The target was PilZ, a pilus assembly protein from Betaproteobacteria, possibly just one domain of it. The site was a patch of strands and neighbouring loops, with aromatic and aliphatic side chains alongside acidic and polar ones. The binder was a 112-residue nanobody. All structures and outcomes here were computed, so better or worse refers to a predicted interface and never to a measured affinity.

Target sequence: MSGNILKVGFSNKNELAKAYIKQFKNGGIFVLDNHTLELGDEVFLIISLPEGNEPLAISGKVFWVSPSSAVGYRAGIGVQFNADRAGQDARSRIEVMLGGLLQNNMLEYYTF

Starting nanobody: EVQLVESGGGLVQAGGSLRLSCVASGIAISLFSLAWYRQPPGNERDWVATIAGSRTLYADSVKGRFTVSRDNAKNTLYLQMNSLEPEDTATYYCWDMPHDIWGQGTLVTVSS

Predicted structure:
Amino acid sequence: MSGNILKVGFSNKNELAKAYIKQFKNGGIFVLDNHTLELGDEVFLIISLPEGNEPLAISGKVFWVSPSSAVGYRAGIGVQFNADRAGQDARSRIEVMLGGLLQNNMLEYYTF
Amino acid sequence: EVQLVESGGGLVQAGGSLRLSCVASGIAISLFSLAWYRQPPGNERDWVATIAGSRTLYADSVKGRFTVSRDNAKNTLYLQMNSLEPEDTATYYCWDMPHDIWGQGTLVTVSS
Repeated sequence: MSGNILKVGFSNKNELAKAYIKQFKNGGIFVLDNHTLELGDEVFLIISLPEGNEPLAISGKVFWVSPSSAVGYRAGIGVQFNADRAGQDARSRIEVMLGGLLQNNMLEYYTF
Repeated sequence: EVQLVESGGGLVQAGGSLRLSCVASGIAISLFSLAWYRQPPGNERDWVATIAGSRTLYADSVKGRFTVSRDNAKNTLYLQMNSLEPEDTATYYCWDMPHDIWGQGTLVTVSS
């Protein structure tokens, strides 16, 4: 059902860096909204990277929830990539693309 | 300013128990996900557990032995560790993804 498929796109590397969660063992992506998903839920991600490549299609699991009740923050979920080949490839491609931006404050995406 | 302070570590014999605390300031832990990580000597940090809302996820290596709880009135996250094994020896950290804030860590040493 459509609630388990999440589409997310990034227009440039800085926007990708704000959403990328390097602290997740297999890498991960913060996705806005999706208030019905809870910790542990399985998700299929379709990620459009900057530079016009084919979208990444990745299985993942909800490892983080940011509720809408937090003033000054955007509600959303953090999805950890599964440790399968697609997830490993996605992690590698994103981390190579970001390079030095991995040290940047990914939290700007979560604050205004 | 967001701060996390871990405490409760120490030396314990195998089979023993410890309870770690993570006192948060600058955020209300009832509103955010929080995670426990640990770093064994000479190794990378490994995820231990995450709590969000009423749900908790645990790493397979600690499932059934460790329990996460929180006291919202004291803004404190707890990690109850039972049936400790020497491989649980590590510095334990709590982590807050939106601010990418780690505590200073608390050392747990499990002797045989």

Numbering runs sequentially along each chain, without an antibody scheme. In the starting model, the nanobody's CDR1 lay against the target's Trp64, Val65, Ala70 and Tyr73. CDR2 covered the target's Glu38 to Asp41, framework Trp47 met its Phe63, and CDR3 reached its Ile21, Gln23, Phe24, Trp64 and Tyr73. Every change was made in the nanobody, and each mutant was compared with the parent, meaning the best design up to that point.

Binding-wise, the Ser33Asp mutant was predicted to be severely impaired. In CDR1, Ser33 had rested on the target's Trp64 and hydrogen-bonded to the backbone of its Val65. With aspartate, no reliable complex emerged. A carboxylate is costly to bury and cannot donate a hydrogen bond as a hydroxyl can, which probably made it a poor fit.

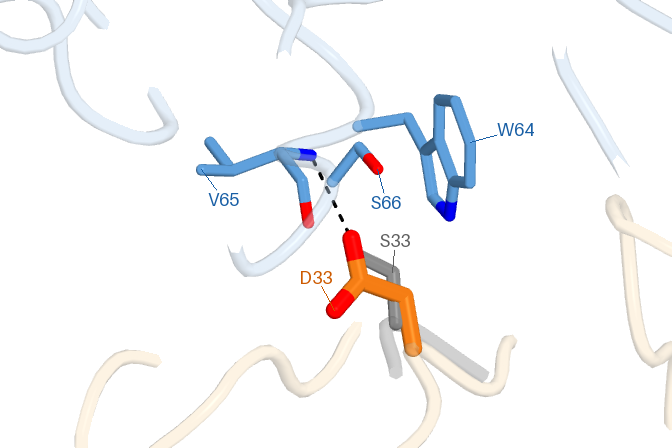
Ser33Asp near the target's Trp64, Val65 and Ser66, with the old side chain gray, the new one orange and target residues blue. Throughout, dashed lines are the polar contacts of just the one model drawn; the discussion ignores those that don't recur across predictions.

For Arg55Tyr/Leu57Glu, in CDR2, the predicted strength of binding shrank. Arg55 had formed salt bridges with the target's Glu38 and Asp41 and hydrogen-bonded to its Leu39 backbone, while Leu57 covered its Leu39, Gly40 and Phe63. The mutant docked differently, with Tyr55 against the target's Lys61 and Phe63 and Glu57 paired with its Lys25. Removing a positive charge and adding a negative one beside an acidic patch plausibly displaced the loop.

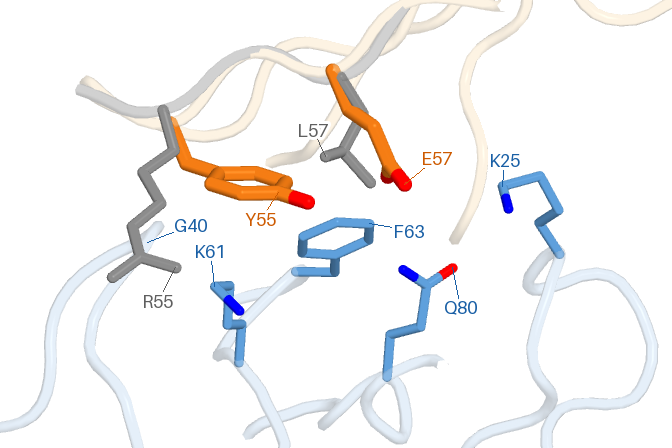
Arg55Tyr/Leu57Glu, with the old binder laid onto the new pose, near the target's Lys25, Gly40, Lys61, Phe63 and Gln80.

What Leu31Met did, basically, was leave predicted binding as it was. Both side chains at this CDR1 position only grazed the target's Pro67 and Ser69, so one greasy residue for another presumably had little to alter. The parent kept leucine.

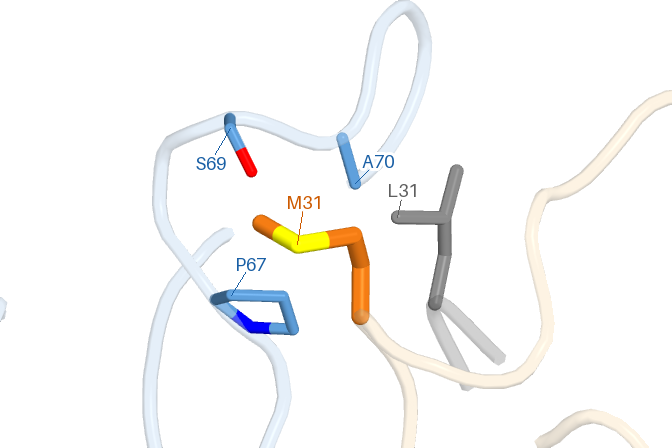
Leu31Met beside the target's Pro67, Ser69 and Ala70.

Thr56Val/Leu57Asn, when placed in the parent, seemed highly unfavorable to binding in the model. No dependable pose was found. In CDR2, Thr56 had only brushed the target's Leu39, whereas Leu57 sat on its Leu39, Gly40 and Phe63. A polar amide on that nonpolar surface was the likelier culprit, though the two changes were not separated.

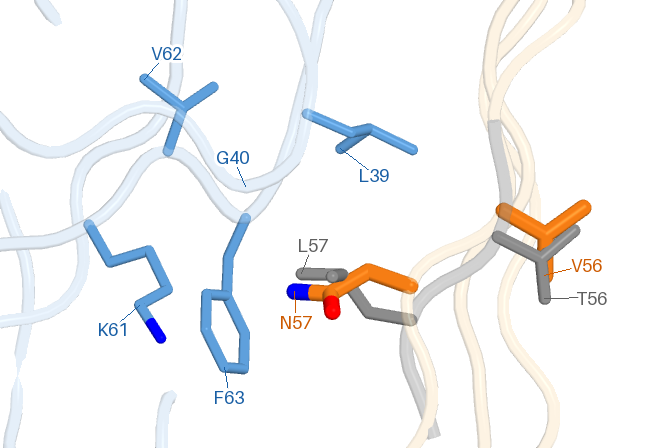
Thr56Val/Leu57Asn with the target's Leu39, Gly40, Lys61, Val62 and Phe63.

Binding-wise, His99Asn was impaired in the prediction. This CDR3 histidine had both packed against the target's Tyr73 and hydrogen-bonded to it. Asparagine gave that up and leaned on the target's Leu107 instead, apparently a poor exchange for the ring-to-ring contact.

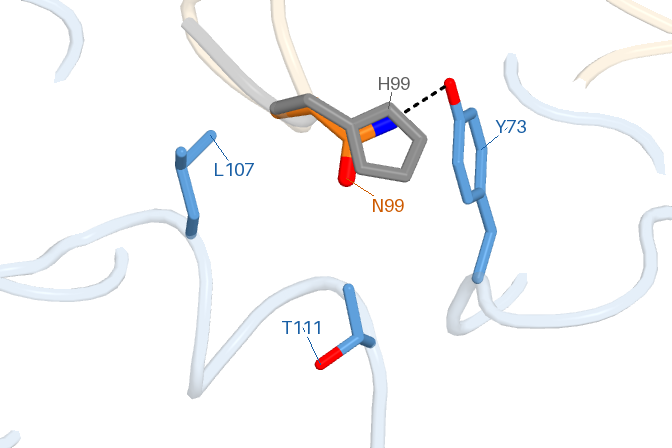
His99Asn with the target's Tyr73, Leu107 and Thr111.

For Ala35Tyr, the computed strength of binding grew substantially. Ala35, at the end of CDR1, had scarcely reached the target's Trp64. Tyrosine packed on the target's Phe63 and hydrogen-bonded to that residue's backbone, probably filling unused space with a ring while satisfying a polar group on the strand.

The surroundings adjusted too. The nanobody's Phe32 gained the target's Pro67, and Met97 gained packing and a backbone hydrogen bond with the target's Gln23 while leaving its Phe30. The nanobody's Trp95 came off the target's Phe24 and Trp64. This mutant became the parent.

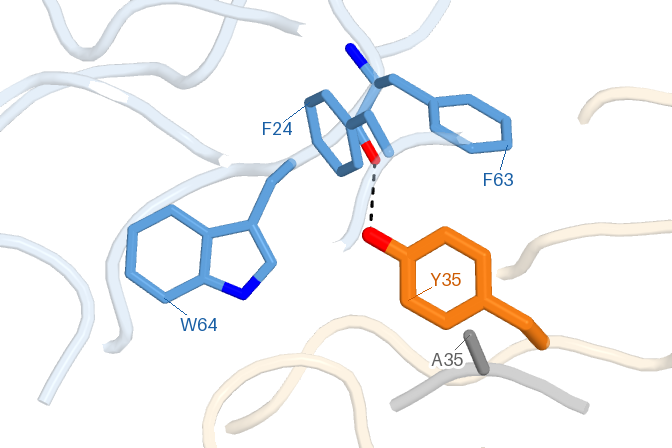
Ala35Tyr with the target's Phe24, Phe63 and Trp64.

What Leu57Phe did was sharply reduce predicted binding. In the new parent, this CDR2 leucine lay on the target's Leu39 and Gly40, and with phenylalanine the model could not place the nanobody with confidence. Being hydrophobic was evidently not enough. Together with the earlier polar replacements, this suggested that the spot needed leucine's shape as well as its greasiness.

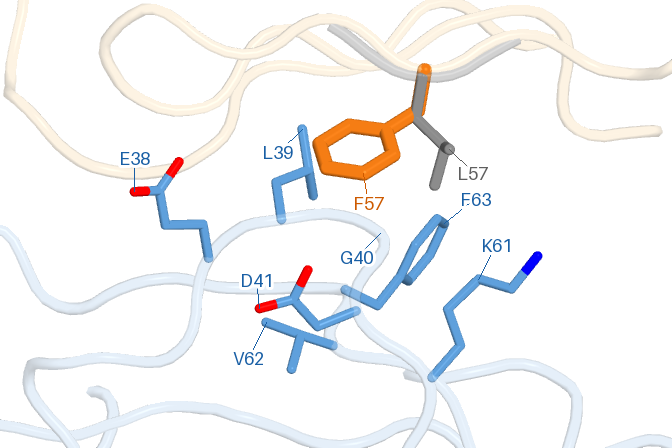
Leu57Phe laid onto the earlier design's pose, with the target's Glu38 to Asp41 and Lys61 to Phe63.

Phe32Arg/Ala52Gly seemed favorable to binding in the computed complex. In CDR1, Phe32 had packed on the target's Pro67 and Tyr73, whereas arginine lay along its Trp64 and hydrogen-bonded to the backbone of its Phe112. In CDR2, Ala52 had packed on the target's Leu39 and Val65, which glycine hardly touched.

Meanwhile, the nanobody's Ser54 gained backbone and side-chain hydrogen bonds to the target's Glu38, and Leu31 settled on its Pro67. Arg55 lost its salt bridge to that glutamate, and Met97 lost the target's Thr111. Removing the methyl at 52 may have let CDR2 reseat, but neither change could be credited alone. Both were carried into the new parent.

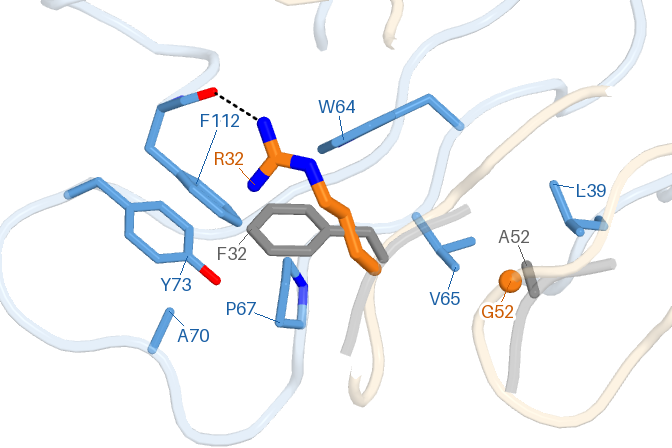
Phe32Arg/Ala52Gly with the target's Leu39, Trp64, Val65, Pro67, Ala70, Tyr73 and Phe112.

Binding-wise, Gly53Glu was predicted to be essentially unchanged. This CDR2 glycine had only skimmed the target's Glu38 and Val65. Glutamate reached the target's Ser68, packing there and hydrogen-bonding to its side chain and backbone. However, the nanobody's Leu31 left the target's Pro67, and Ser54 lost its backbone bond to the target's Glu38. Gains and losses may have cancelled, and the parent stayed.

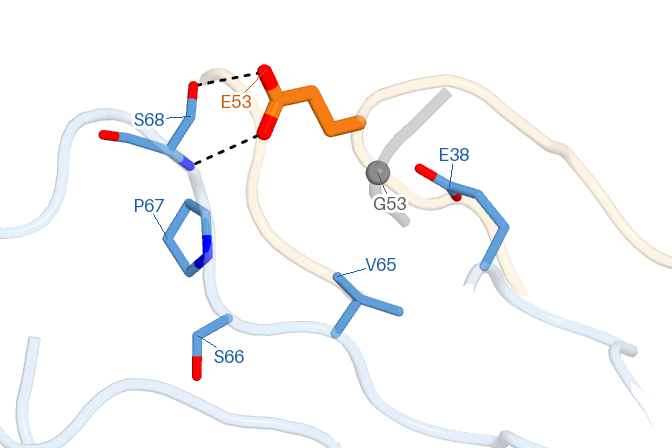
Gly53Glu with the target's Glu38 and Val65 to Ser68.

For Gly53Asn, the modelled strength of binding persisted at about the parent's level. Asparagine hydrogen-bonded to the backbone of the target's Ser66 and packed on its Pro67, again at the expense of the nanobody's Ser54 backbone bond. The position seemed to accept polar side chains without profiting from them, and glycine was retained.

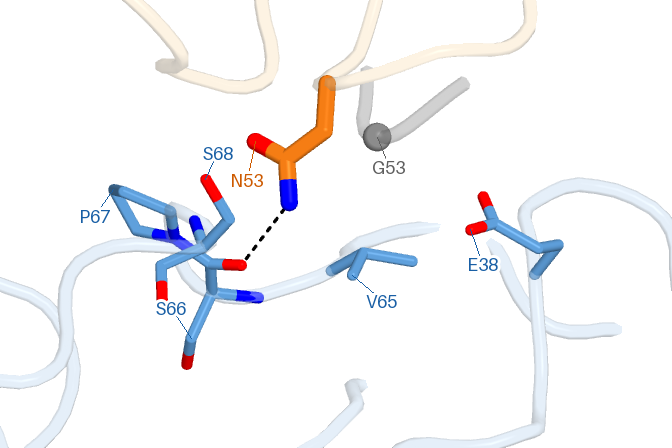
Gly53Asn with the target's Glu38 and Val65 to Ser68.

What Pro98Glu did was reduce the expected binding. In CDR3, Pro98 had sat against the target's Trp64 and Thr111. Glutamate kept the tryptophan contact and packed on the target's Tyr73, and both it and the nanobody's Arg32 hydrogen-bonded to that tyrosine. But neighbouring Met97 lost the target's Ile21 and its backbone bond to the target's Gln23, and the Ser54 backbone bond went too. Proline's rigidity may have been holding CDR3 in a useful shape.

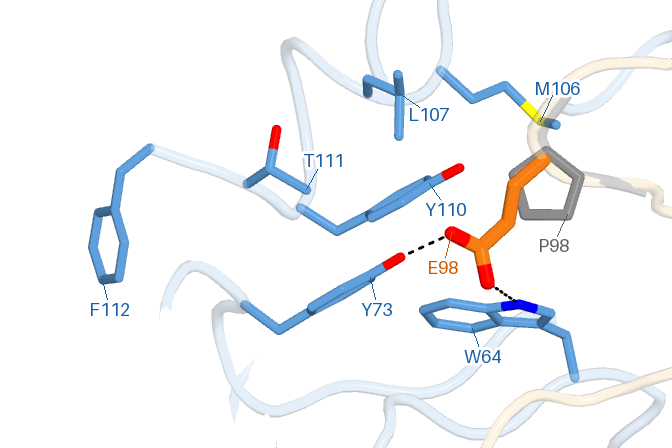
Pro98Glu with the target's Trp64, Tyr73, Met106, Leu107 and Tyr110 to Phe112.

Leu31Ile, when placed in the parent, seemed inconsequential for predicted binding. Leucine had packed on the target's Pro67, while isoleucine met its Ala70, and the nanobody's Tyr35 picked up the target's Trp64. One small nonpolar contact on the loop appeared as good as another, so leucine remained.

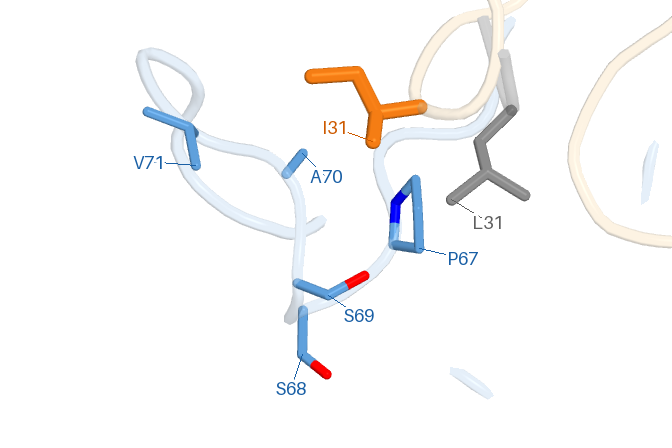
Leu31Ile beside the target's Pro67 to Val71.

Binding-wise, Ser33Glu/Thr50Gln was badly impaired according to the model, which gave no trustworthy pose. Ser33 had still been lying on the target's Trp64 and bonded to its Val65 backbone, and Thr50 in CDR2 had packed on its Leu39. Both replacements were longer and may have crowded the interface. The aspartate result made an acid at 33 a sufficient suspect, leaving the effect of Gln50 unknown.

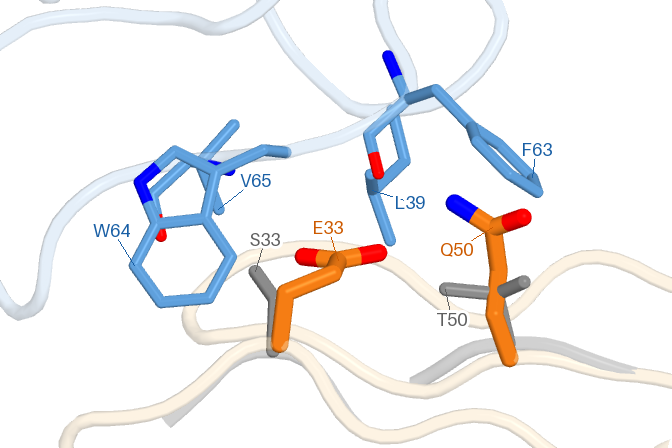
Ser33Glu/Thr50Gln laid onto the earlier design's pose, with the target's Leu39, Phe63, Trp64 and Val65.

For Arg32Gly, the predicted strength of binding held roughly steady. Arginine's packing on the target's Trp64 and its bond to the target's Phe112 backbone disappeared, leaving only glancing contacts. The nanobody's Tyr35 gained the target's Trp64, and Pro98 lost its Thr111. Arginine stayed in the parent but looked dispensable, hinting that the earlier gain owed more to Gly52 or to removing Phe32.

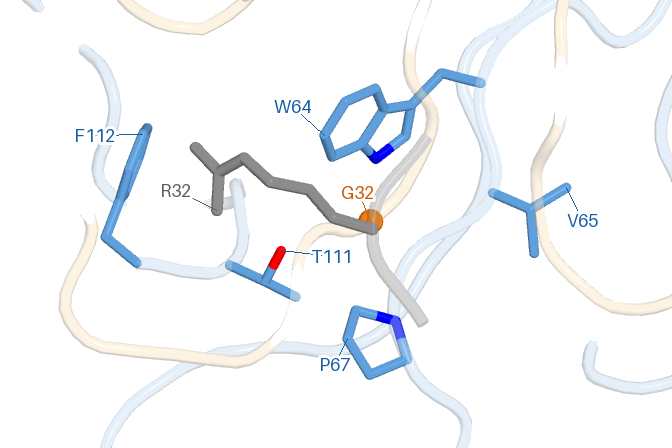
Arg32Gly with the target's Trp64, Val65, Pro67, Thr111 and Phe112.

What Gly52Thr/Asp100Glu did was greatly reduce computed binding. In CDR3, Glu100 kept aspartate's packing on the target's Gln23 and added a hydrogen bond to it. Thr52 made little contact itself, yet the nanobody's Ser54 lost its hydrogen bonds to the target's Glu38, and Ser33 lost its bond to the target's Val65. Arg55 regained its salt bridge with that glutamate. A branched residue at 52 may have shifted the loops, although it was not tested alone.

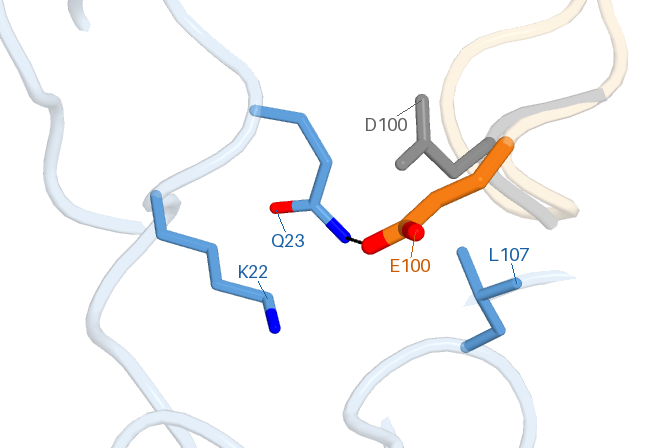
Asp100Glu with the target's Lys22, Gln23 and Leu107.

Pro98Phe seemed strongly unfavorable to binding in the prediction. Phenylalanine still packed on the target's Trp64 and traded its Thr111 for Tyr110. Those contacts did not explain so large a drop. Since both an acid and an aromatic had fared worse here, proline's compact, constrained shape was probably what mattered.

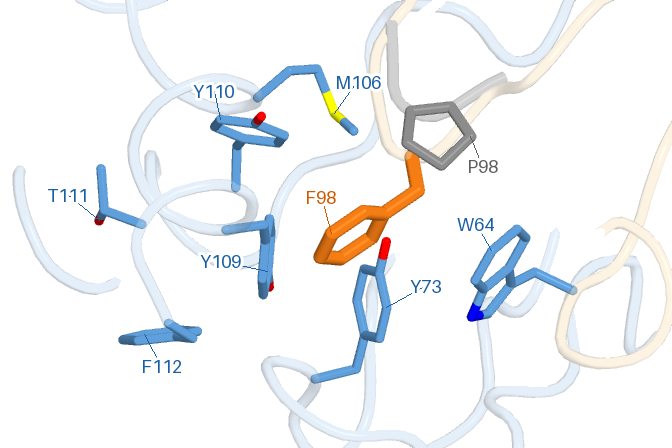
Pro98Phe with the target's Trp64, Tyr73, Met106 and Tyr109 to Phe112.

Binding-wise, Leu31Gly came out about unchanged in the model. Leucine's packing on the target's Pro67 dwindled to a light touch, and the nanobody's Ser54 lost its backbone bond to the target's Glu38. As methionine, isoleucine and glycine were all tolerated, this side chain apparently carried little load. The parent was kept.

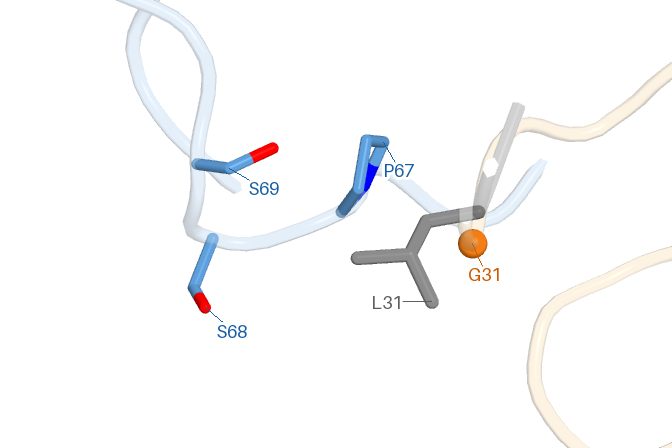
Leu31Gly beside the target's Pro67, Ser68 and Ser69.

For Thr50His/Asp100Ser, the predicted strength of binding shrank drastically. Thr50 had packed on the target's Leu39 and Asp100 on its Gln23, and the mutant had no convincing pose. Histidine, like glutamine before it, may have been too bulky at 50, but each had come with a second change that could have been responsible.

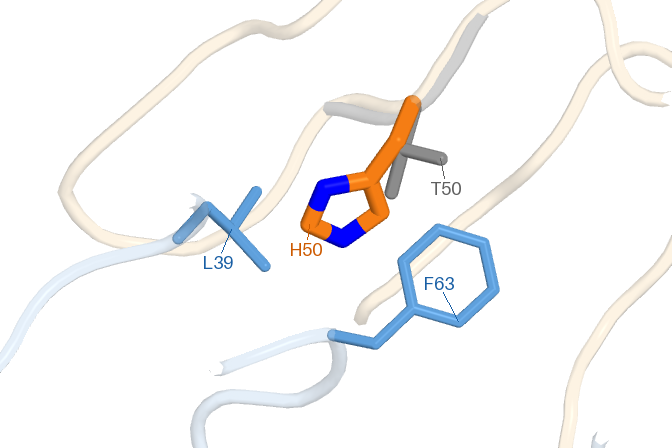
Thr50His laid onto the earlier design's pose, with the target's Leu39 and Phe63.

What Ile51Glu/Gly52Asp did, basically, was reduce modelled binding. In CDR2, position 51 stayed marginal to the target's Leu39, while Asp52 now packed against it. As with Thr52, the nanobody's Ser54 lost its hydrogen bonds to the target's Glu38 and Arg55 recovered the salt bridge. Leu31 also left the target's Pro67. A side chain at 52 again seemed to disturb the loop, and extra acids near an acidic patch probably did not help.

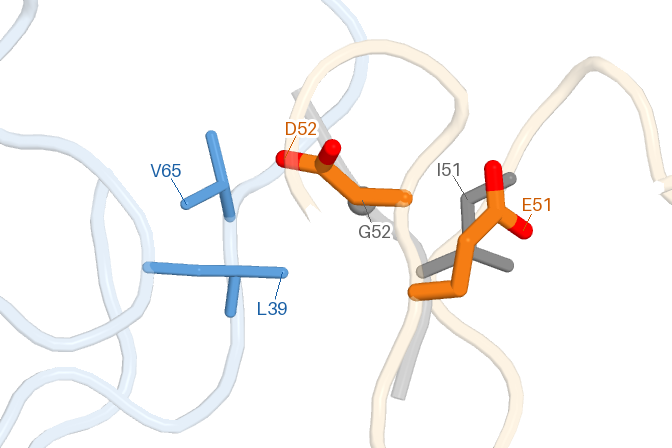
Ile51Glu/Gly52Asp with the target's Leu39 and Val65.

The best design overall was Phe32Arg/Ala35Tyr/Ala52Gly. It had a confidently modelled interface and was predicted to bind far better than the starting nanobody.

Final nanobody: EVQLVESGGGLVQAGGSLRLSCVASGIAISLRSLYWYRQPPGNERDWVATIGGSRTLYADSVKGRFTVSRDNAKNTLYLQMNSLEPEDTATYYCWDMPHDIWGQGTLVTVSS

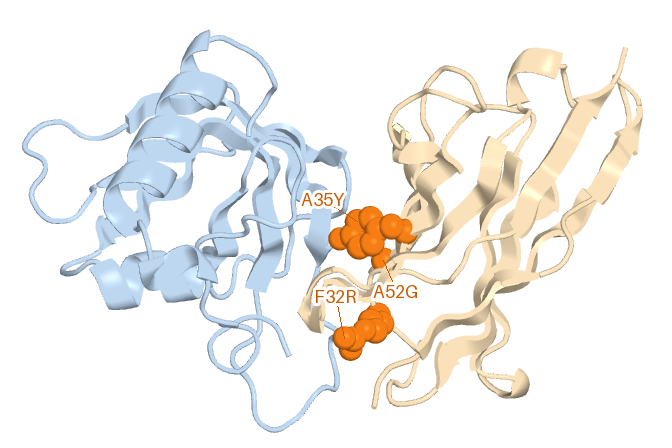
The whole final complex, with the target pale blue, the binder pale orange and the side chains that differ from the start as orange spheres.

Taken together, the predictions favored a binder that covered the target's Phe63 to Val65 strand and satisfied its backbone. That meant tyrosine at binder position 35, the only single change that helped, and a small hydroxyl residue at 33, with framework Trp47 also resting on the target's Phe63.

Around the target's Glu38 to Asp41, they favored leucine at binder position 57. Less certainly, because these were only changed in pairs, they favored threonine at 50, glycine at 52 and arginine at 55, which paired with the target's Asp41. Ser54 supplied hydrogen bonds to the target's Glu38, though its backbone bond was expendable. In CDR3, they favored proline at 98 against the target's Trp64, beside Met97 spanning its Ile21, Gln23, Phe24 and Trp64. Histidine beat asparagine at 99, but only the starting design was tested.

Binder positions 31, 32 and 53 tolerated change, and new contacts from 31 or 53 brought no clear gain. The predictions argued against acids at 33, aromatic or polar residues at 57, larger side chains at 52 and replacing Pro98, even when the replacement offered a fresh hydrogen bond.